# A nanobody against a GreA/GreB family elongation factor

A strand-borne tryptophan is the most distinctive residue of this site on the GreA/GreB family elongation factor from Ramlibacter monticola. The site also includes leucines, phenylalanines and a loop with adjacent prolines. All structures here were modelled, and computation alone decided whether a change strengthened, weakened or maintained binding.

Target sequence: MGAQVFLVGDAGEPPTQVTLVYPQDADSASGRISVLSPLGASLFGLSVGETASWRAFGRVHSARIVSVLAKHANARGVAP

Starting nanobody: QVQLQESGGGLVAAGGSLRLSCAASGNLSRFNWVGWYRQAPGKERELVASIIGESITEYADSVKGRFTISRDNAKNTVYLAMASLKPEDTAVYYCAAARIPTRVEGGRLGSSRIYWGQGTQVTVSS

Predicted starting complex, target first:
Amino acid sequence: MGAQVFLVGDAGEPPTQVTLVYPQDADSASGRISVLSPLGASLFGLSVGETASWRAFGRVHSARIVSVLAKHANARGVAP
Amino acid sequence: QVQLQESGGGLVAAGGSLRLSCAASGNLSRFNWVGWYRQAPGKERELVASIIGESITEYADSVKGRFTISRDNAKNTVYLAMASLKPEDTAVYYCAAARIPTRVEGGRLGSSRIYWGQGTQVTVSS
């Protein structure tokens, strides 16, 4: 784990970068998102160009995957 | 904090090419995202091309295959090469820069301030 994912929430806006980490390494203020969190889990099985959806605090969010950079990523994680 | 200035616009015949430049007065390398937007009269501003760092590019479907964004950090400049121009490409083109946020709050993706250029007119005659 440690994959860096660039996500675009609204069309025409700059992306946001998140890093997928194990729960013990999570820090949402720095964009280190647990693979068990709603956002982190929503990315599994998706490829670049696909849209993830997740629920947090009573709201549904979505974002399109722009790019995935993986140093030691699991082969079955988020695909580039 | 940073000033962006576009150049290279003008009048061109359909099928022609132009290269727009965006020069930054500050250190452009502080911004890891740069985009080109355009706005035609009476229409909303739209993102047509963007680049993360020096290599990760995205294009609107309407310009894919015809436009190429590139970045030269040594010259503190971003380019938009436009080929096979069509009358519907007529617009004011804006350069924009931002630092990609890494913060997530309440499940919401963070946002960043966008720094805008002044715009350059591109007119494509039929």

Residues are numbered sequentially along each chain, without an antibody numbering scheme. In the starting design, the binder's CDR3 loop made most of the contacts, reaching from the target's Pro14 to that tryptophan, Trp54. CDR1, CDR2 and the framework supplied the rest. Each round tested one mutation on the running best.

## Round 1: Leu109Val

The binder's Leu109, in CDR3, nestled against Leu7, Thr16 and Trp54 of the target. With valine in its place, the design scored below the starting nanobody. Valine reached the same residues, and binder Ser112 gained contact with target Pro14. Being a carbon shorter and branched nearer the backbone, valine probably filled this hydrophobic space less well.

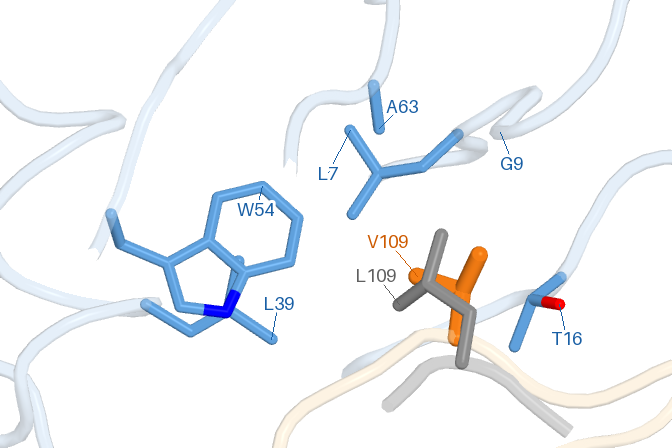
Leu109Val, with the old side chain in gray, the new one in orange and target residues, including Leu7, Thr16 and Trp54, in blue. Throughout, dashed lines are the polar contacts of just the one model drawn; the discussion ignores those that don't recur across predictions.

## Round 2: Gly106Tyr

Gly106 in CDR3 only grazed the target's Ala56, Phe57 and His61 before it became tyrosine. The predicted effect was positive, and this design became the running best. Tyr106 lay against Phe57, although binder Ile56 lost touch with target Leu69. The gain likely came from covering a hydrophobic ring that glycine, lacking a side chain, had left exposed.

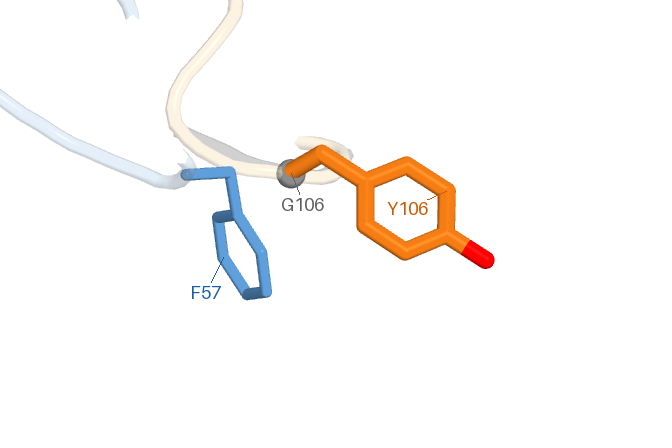
Gly106Tyr beside the target's Phe57.

## Round 3: Gly107Met

Methionine replaced the neighbouring Gly107, whose backbone hydrogen-bonded to target Trp54. The variant scored far below the running best. Met107 touched target Phe57, but the Trp54 bond vanished. Other contacts shifted too, with binder Thr102 losing its backbone bond to target Gly31. The loop may have needed glycine's small size or backbone freedom here.

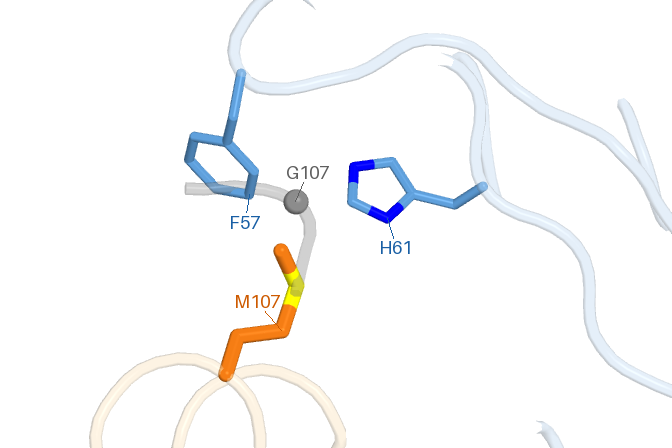
Gly107Met near target Phe57 and His61, with the old binder laid onto the new pose.

## Round 4: Ile114His

Ile114, late in CDR3, rested on the target's Pro14 and was exchanged for histidine. The predicted effect was negative. Histidine still touched Pro14, so the contacts alone did not explain the decline. An aliphatic side chain may have matched the nonpolar proline ring better than a polar aromatic one.

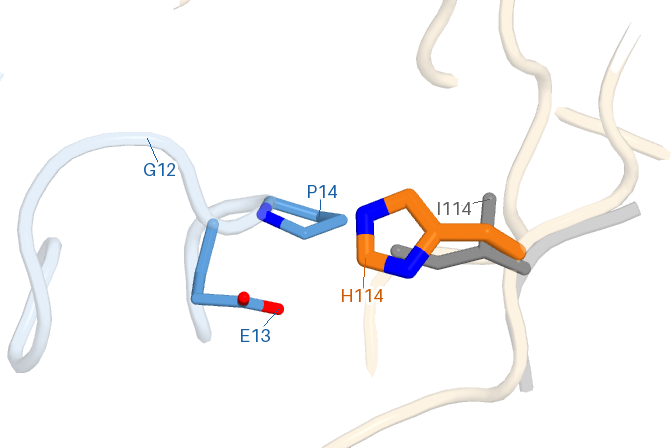
Ile114His with target Gly12, Glu13 and Pro14.

## Round 5: Tyr106His

Histidine was next tried in place of binder Tyr106, which leaned on target Phe57. The design scored level with the running best, and tyrosine stayed. His106 kept the Phe57 contact, while binder Arg108 picked up target His61. A smaller ring apparently sufficed, suggesting that the tyrosine hydroxyl was dispensable.

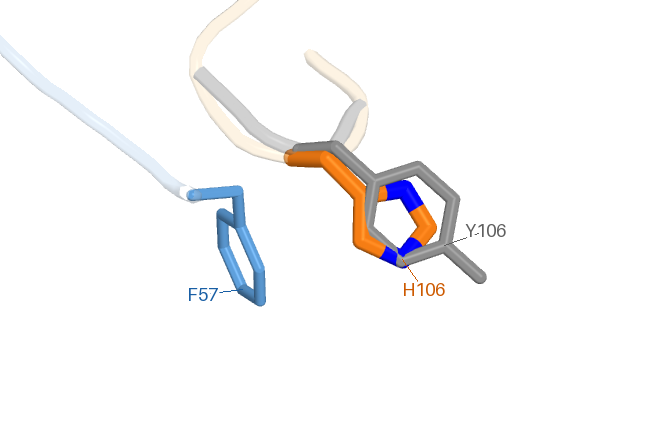
Tyr106His next to the target's Phe57.

## Round 6: Gly110Asn

Gly110 in CDR3, hydrogen-bonded through its backbone to target Thr16, was changed to asparagine. The predicted effect was strongly negative. The bond survived, but binder Val104 lost target Leu39, while binder Ile56 regained target Leu69. These shifts hardly accounted for so large a drop; a side chain may have disturbed the loop's shape.

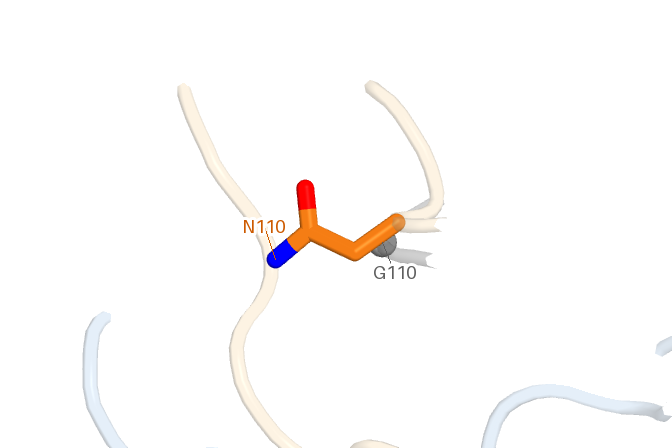
Gly110Asn, with no target residue close enough to be drawn.

## Round 7: Pro101Ser

Pro101 in CDR3 sat against target Thr16 and shared a backbone hydrogen bond with target Gln17. The serine variant scored above the running best and took its place, carrying Tyr106 along.

Ser101 kept the Gln17 bond but gave up the Thr16 contact. Binder Arg108 and Ser112 gained contacts with target His61 and Pro14 respectively, while binder Arg103 left target Ala29. Because proline's ring restricts the backbone, its removal may have let the loop settle more comfortably.

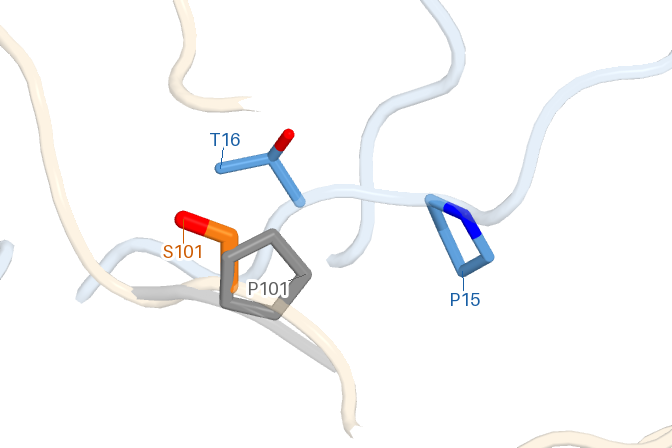
Pro101Ser alongside target Pro15 and Thr16.

## Round 8: Leu109Trp

Binder Leu109, still among target Leu7, Thr16 and Trp54, was enlarged to tryptophan. This design fell far below the running best. The indole kept those partners and reached target Ala63, but binder Val104, Gly107 and Arg108 lost their respective links to target Leu39, Trp54 and His61. The bulky ring probably pushed the surrounding loop away.

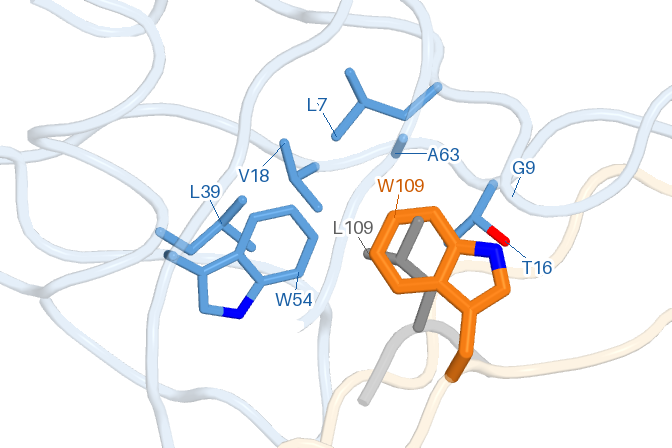
Leu109Trp amid target residues including Leu7, Thr16, Trp54 and Ala63.

## Round 9: Ile56Met

In CDR2, the binder's Ile56 touched target Ser67 and was swapped for methionine. The predicted effect was neutral, so isoleucine remained. Met56 traded Ser67 for the target's Phe6 and Leu69. Those hydrophobic partners suit methionine, but the cost of ordering its flexible chain may have offset any benefit.

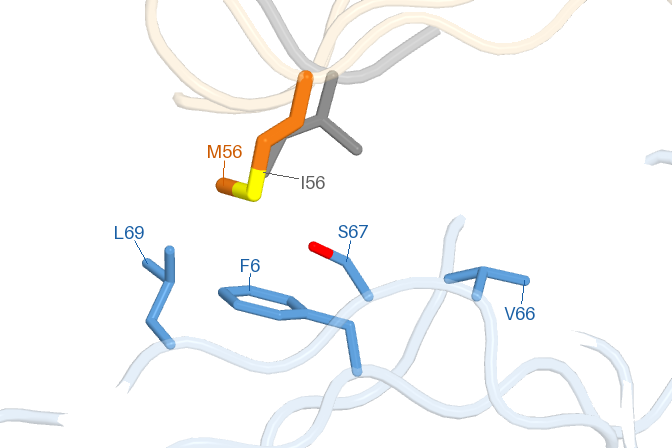
Ile56Met with target Phe6, Val66, Ser67 and Leu69.

## Round 10: Gly107Thr

Binder Gly107, with its backbone bond to target Trp54, was this time mutated to threonine. The result scored far below the running best. Thr107 retained that bond, added side-chain hydrogen bonding to Trp54 and touched target Ala56. However, binder Val104 lost target Leu39, and binder Leu109 lost Trp54. As with methionine, adding a side chain seemed to displace other parts of the loop.

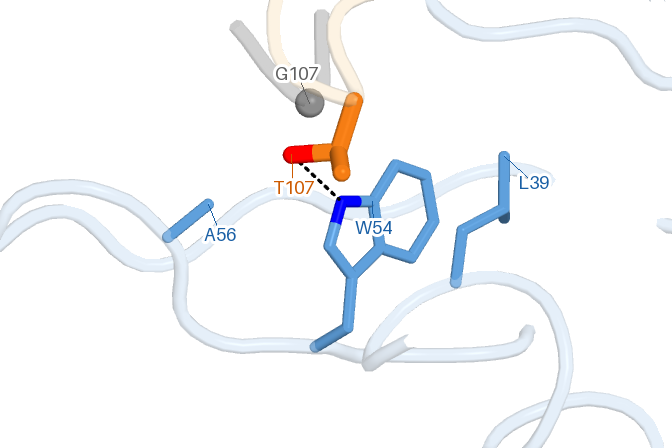
Gly107Thr near target Leu39, Trp54 and Ala56.

## Round 11: Val104Tyr

Val104 in CDR3 contacted the target's Ser28, Ile33 and Leu39, and its backbone bonded to that of Ser28. Substituting tyrosine had a roughly neutral predicted effect, and valine was retained. Tyr104 preserved these interactions and both touched and hydrogen-bonded to target Trp54, while binder Gly107 gained a backbone bond to target His61. There was apparently room for a ring, though the contacts did not reveal why it brought no advantage.

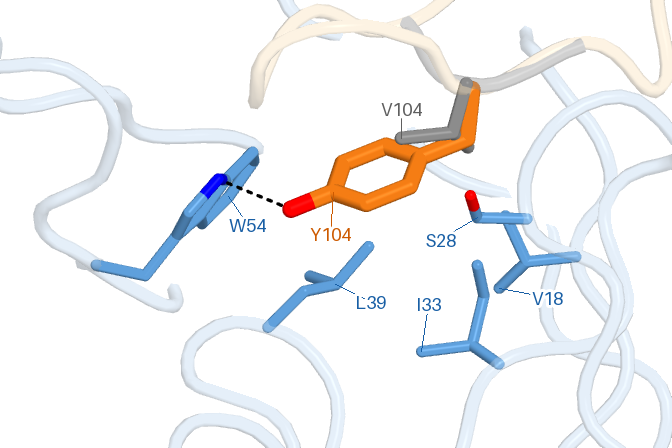
Val104Tyr among target Ser28, Ile33, Leu39 and Trp54.

## Round 12: Leu109Phe

Phenylalanine took the place of binder Leu109 against target Leu7, Thr16 and Trp54. The predicted effect was large and negative. The ring additionally reached target Gly9 and Ala63, but binder Gly107 switched its bond from Trp54 to target His61. Binder Thr102 and Val104 also lost contact with target Gln17 and Leu39 respectively. Together, the variants suggested a space sized for leucine, underfilled by valine and crowded by aromatic rings.

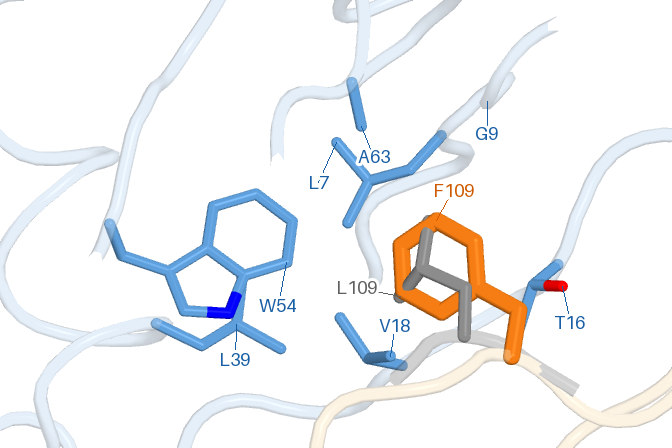
Leu109Phe surrounded by target residues including Leu7, Gly9, Thr16, Trp54 and Ala63.

## Round 13: Tyr106Leu

Binder Tyr106, the partner of target Phe57, was replaced by leucine. The two designs scored about the same, leaving the running best unchanged. Leu106 also lay on Phe57, and binder Ile56 recovered target Leu69. Since tyrosine, histidine and leucine performed alike, covering Phe57 seemed to matter more than aromatic stacking.

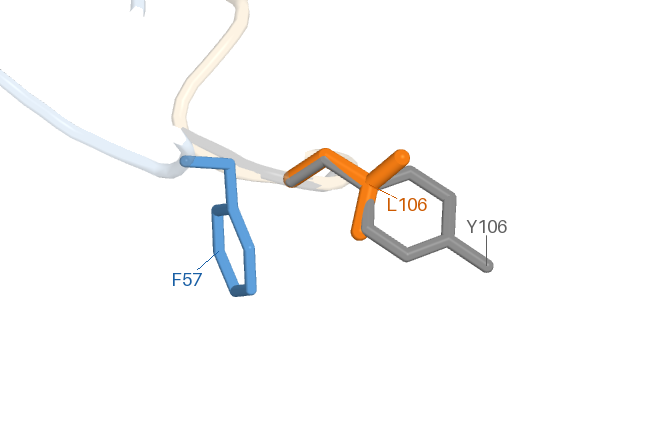
Tyr106Leu against the target's Phe57.

## Round 14: Ile114Tyr

Tyrosine was substituted for binder Ile114, which lay on target Pro14. The variant came in below the running best. Tyr114 kept Pro14 and added packing and a hydrogen bond with target Glu13. Such a bond must compete with water and may have been worth little; as with histidine, a polar ring seemed a poorer fit than isoleucine.

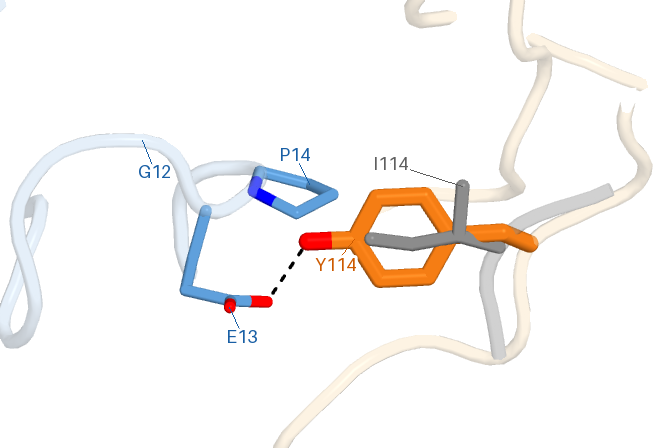
Ile114Tyr beside target Gly12, Glu13 and Pro14.

## Round 15: Ile100Phe

Ile100 in CDR3, tucked against the target's Phe6, Pro15, Thr16 and Gln17, became phenylalanine. The design scored far below the running best. Phe100 lost Thr16 while keeping the other partners. Binder Arg108 also left target His61, although binder Ile56 reached target Leu69. A broad, flat ring probably could not follow this surface as closely as the compact isoleucine.

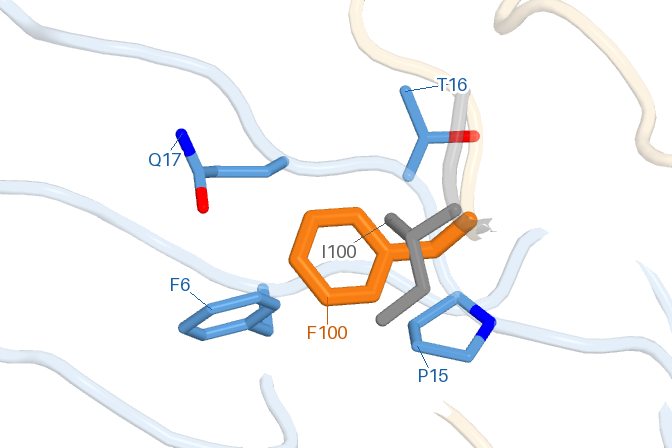
Ile100Phe with target Phe6, Pro15, Thr16 and Gln17.

## Round 16: Ala98Leu

Ala98, near the start of CDR3, touched target Pro14 and was lengthened to leucine. The predicted effect was negative. Leu98 still met Pro14, but binder Ser112 no longer did. The extra bulk may have crowded a proline already flanked by the binder's Trp33 and Ile114.

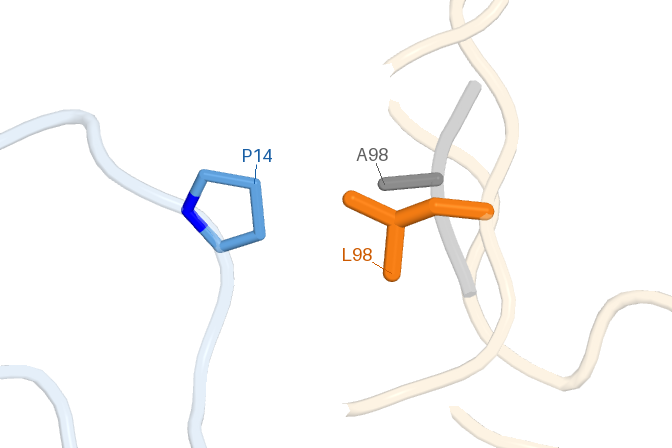
Ala98Leu at the target's Pro14.

## The resulting design

The best design overall came from round 7 and carried Gly106Tyr and Pro101Ser. It scored far above the starting nanobody, although its predicted interface was only moderately confident.

Final sequence: QVQLQESGGGLVAAGGSLRLSCAASGNLSRFNWVGWYRQAPGKERELVASIIGESITEYADSVKGRFTISRDNAKNTVYLAMASLKPEDTAVYYCAAARISTRVEYGRLGSSRIYWGQGTQVTVSS

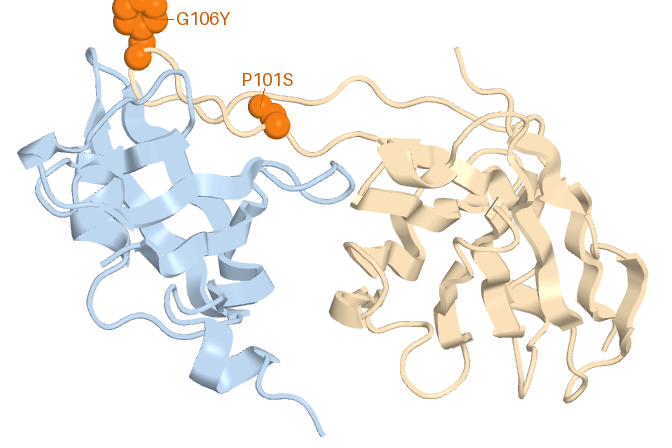
The final complex, with the target in pale blue, the binder in pale orange and the side chains that differ from the start as orange spheres.

## What this target wants from a binder

The predictions favored a closely fitted CDR3, with leucine at binder position 109 against target Leu7, Thr16 and Trp54, and isoleucine at 100 against target Phe6 and Pro15 through Gln17. Target Pro14 was best served by a small alanine at 98 and an aliphatic isoleucine at 114. Position 106 benefited from a side chain covering target Phe57, whether tyrosine, histidine or leucine.

The loop's backbone also carried the interface. Glycine was preferred at binder positions 107 and 110, which bonded to target Trp54 and Thr16, and serine was favored over proline at 101, opposite target Gln17. Binder positions 56 and 104 tolerated methionine and tyrosine respectively, without gain. Binder Trp33, Tyr37, Leu47 and Ile52, and the salt bridge from binder Glu58 to target Arg64, persisted in the final model but went untested.

The predictions argued against aromatic rings at binder positions 100, 109 and 114, a shorter side chain at 109, added bulk at 98 and replacement of glycine at 107 or 110. Extra contacts were a poor guide on their own, especially when they came at the expense of the neighbouring loop's fit.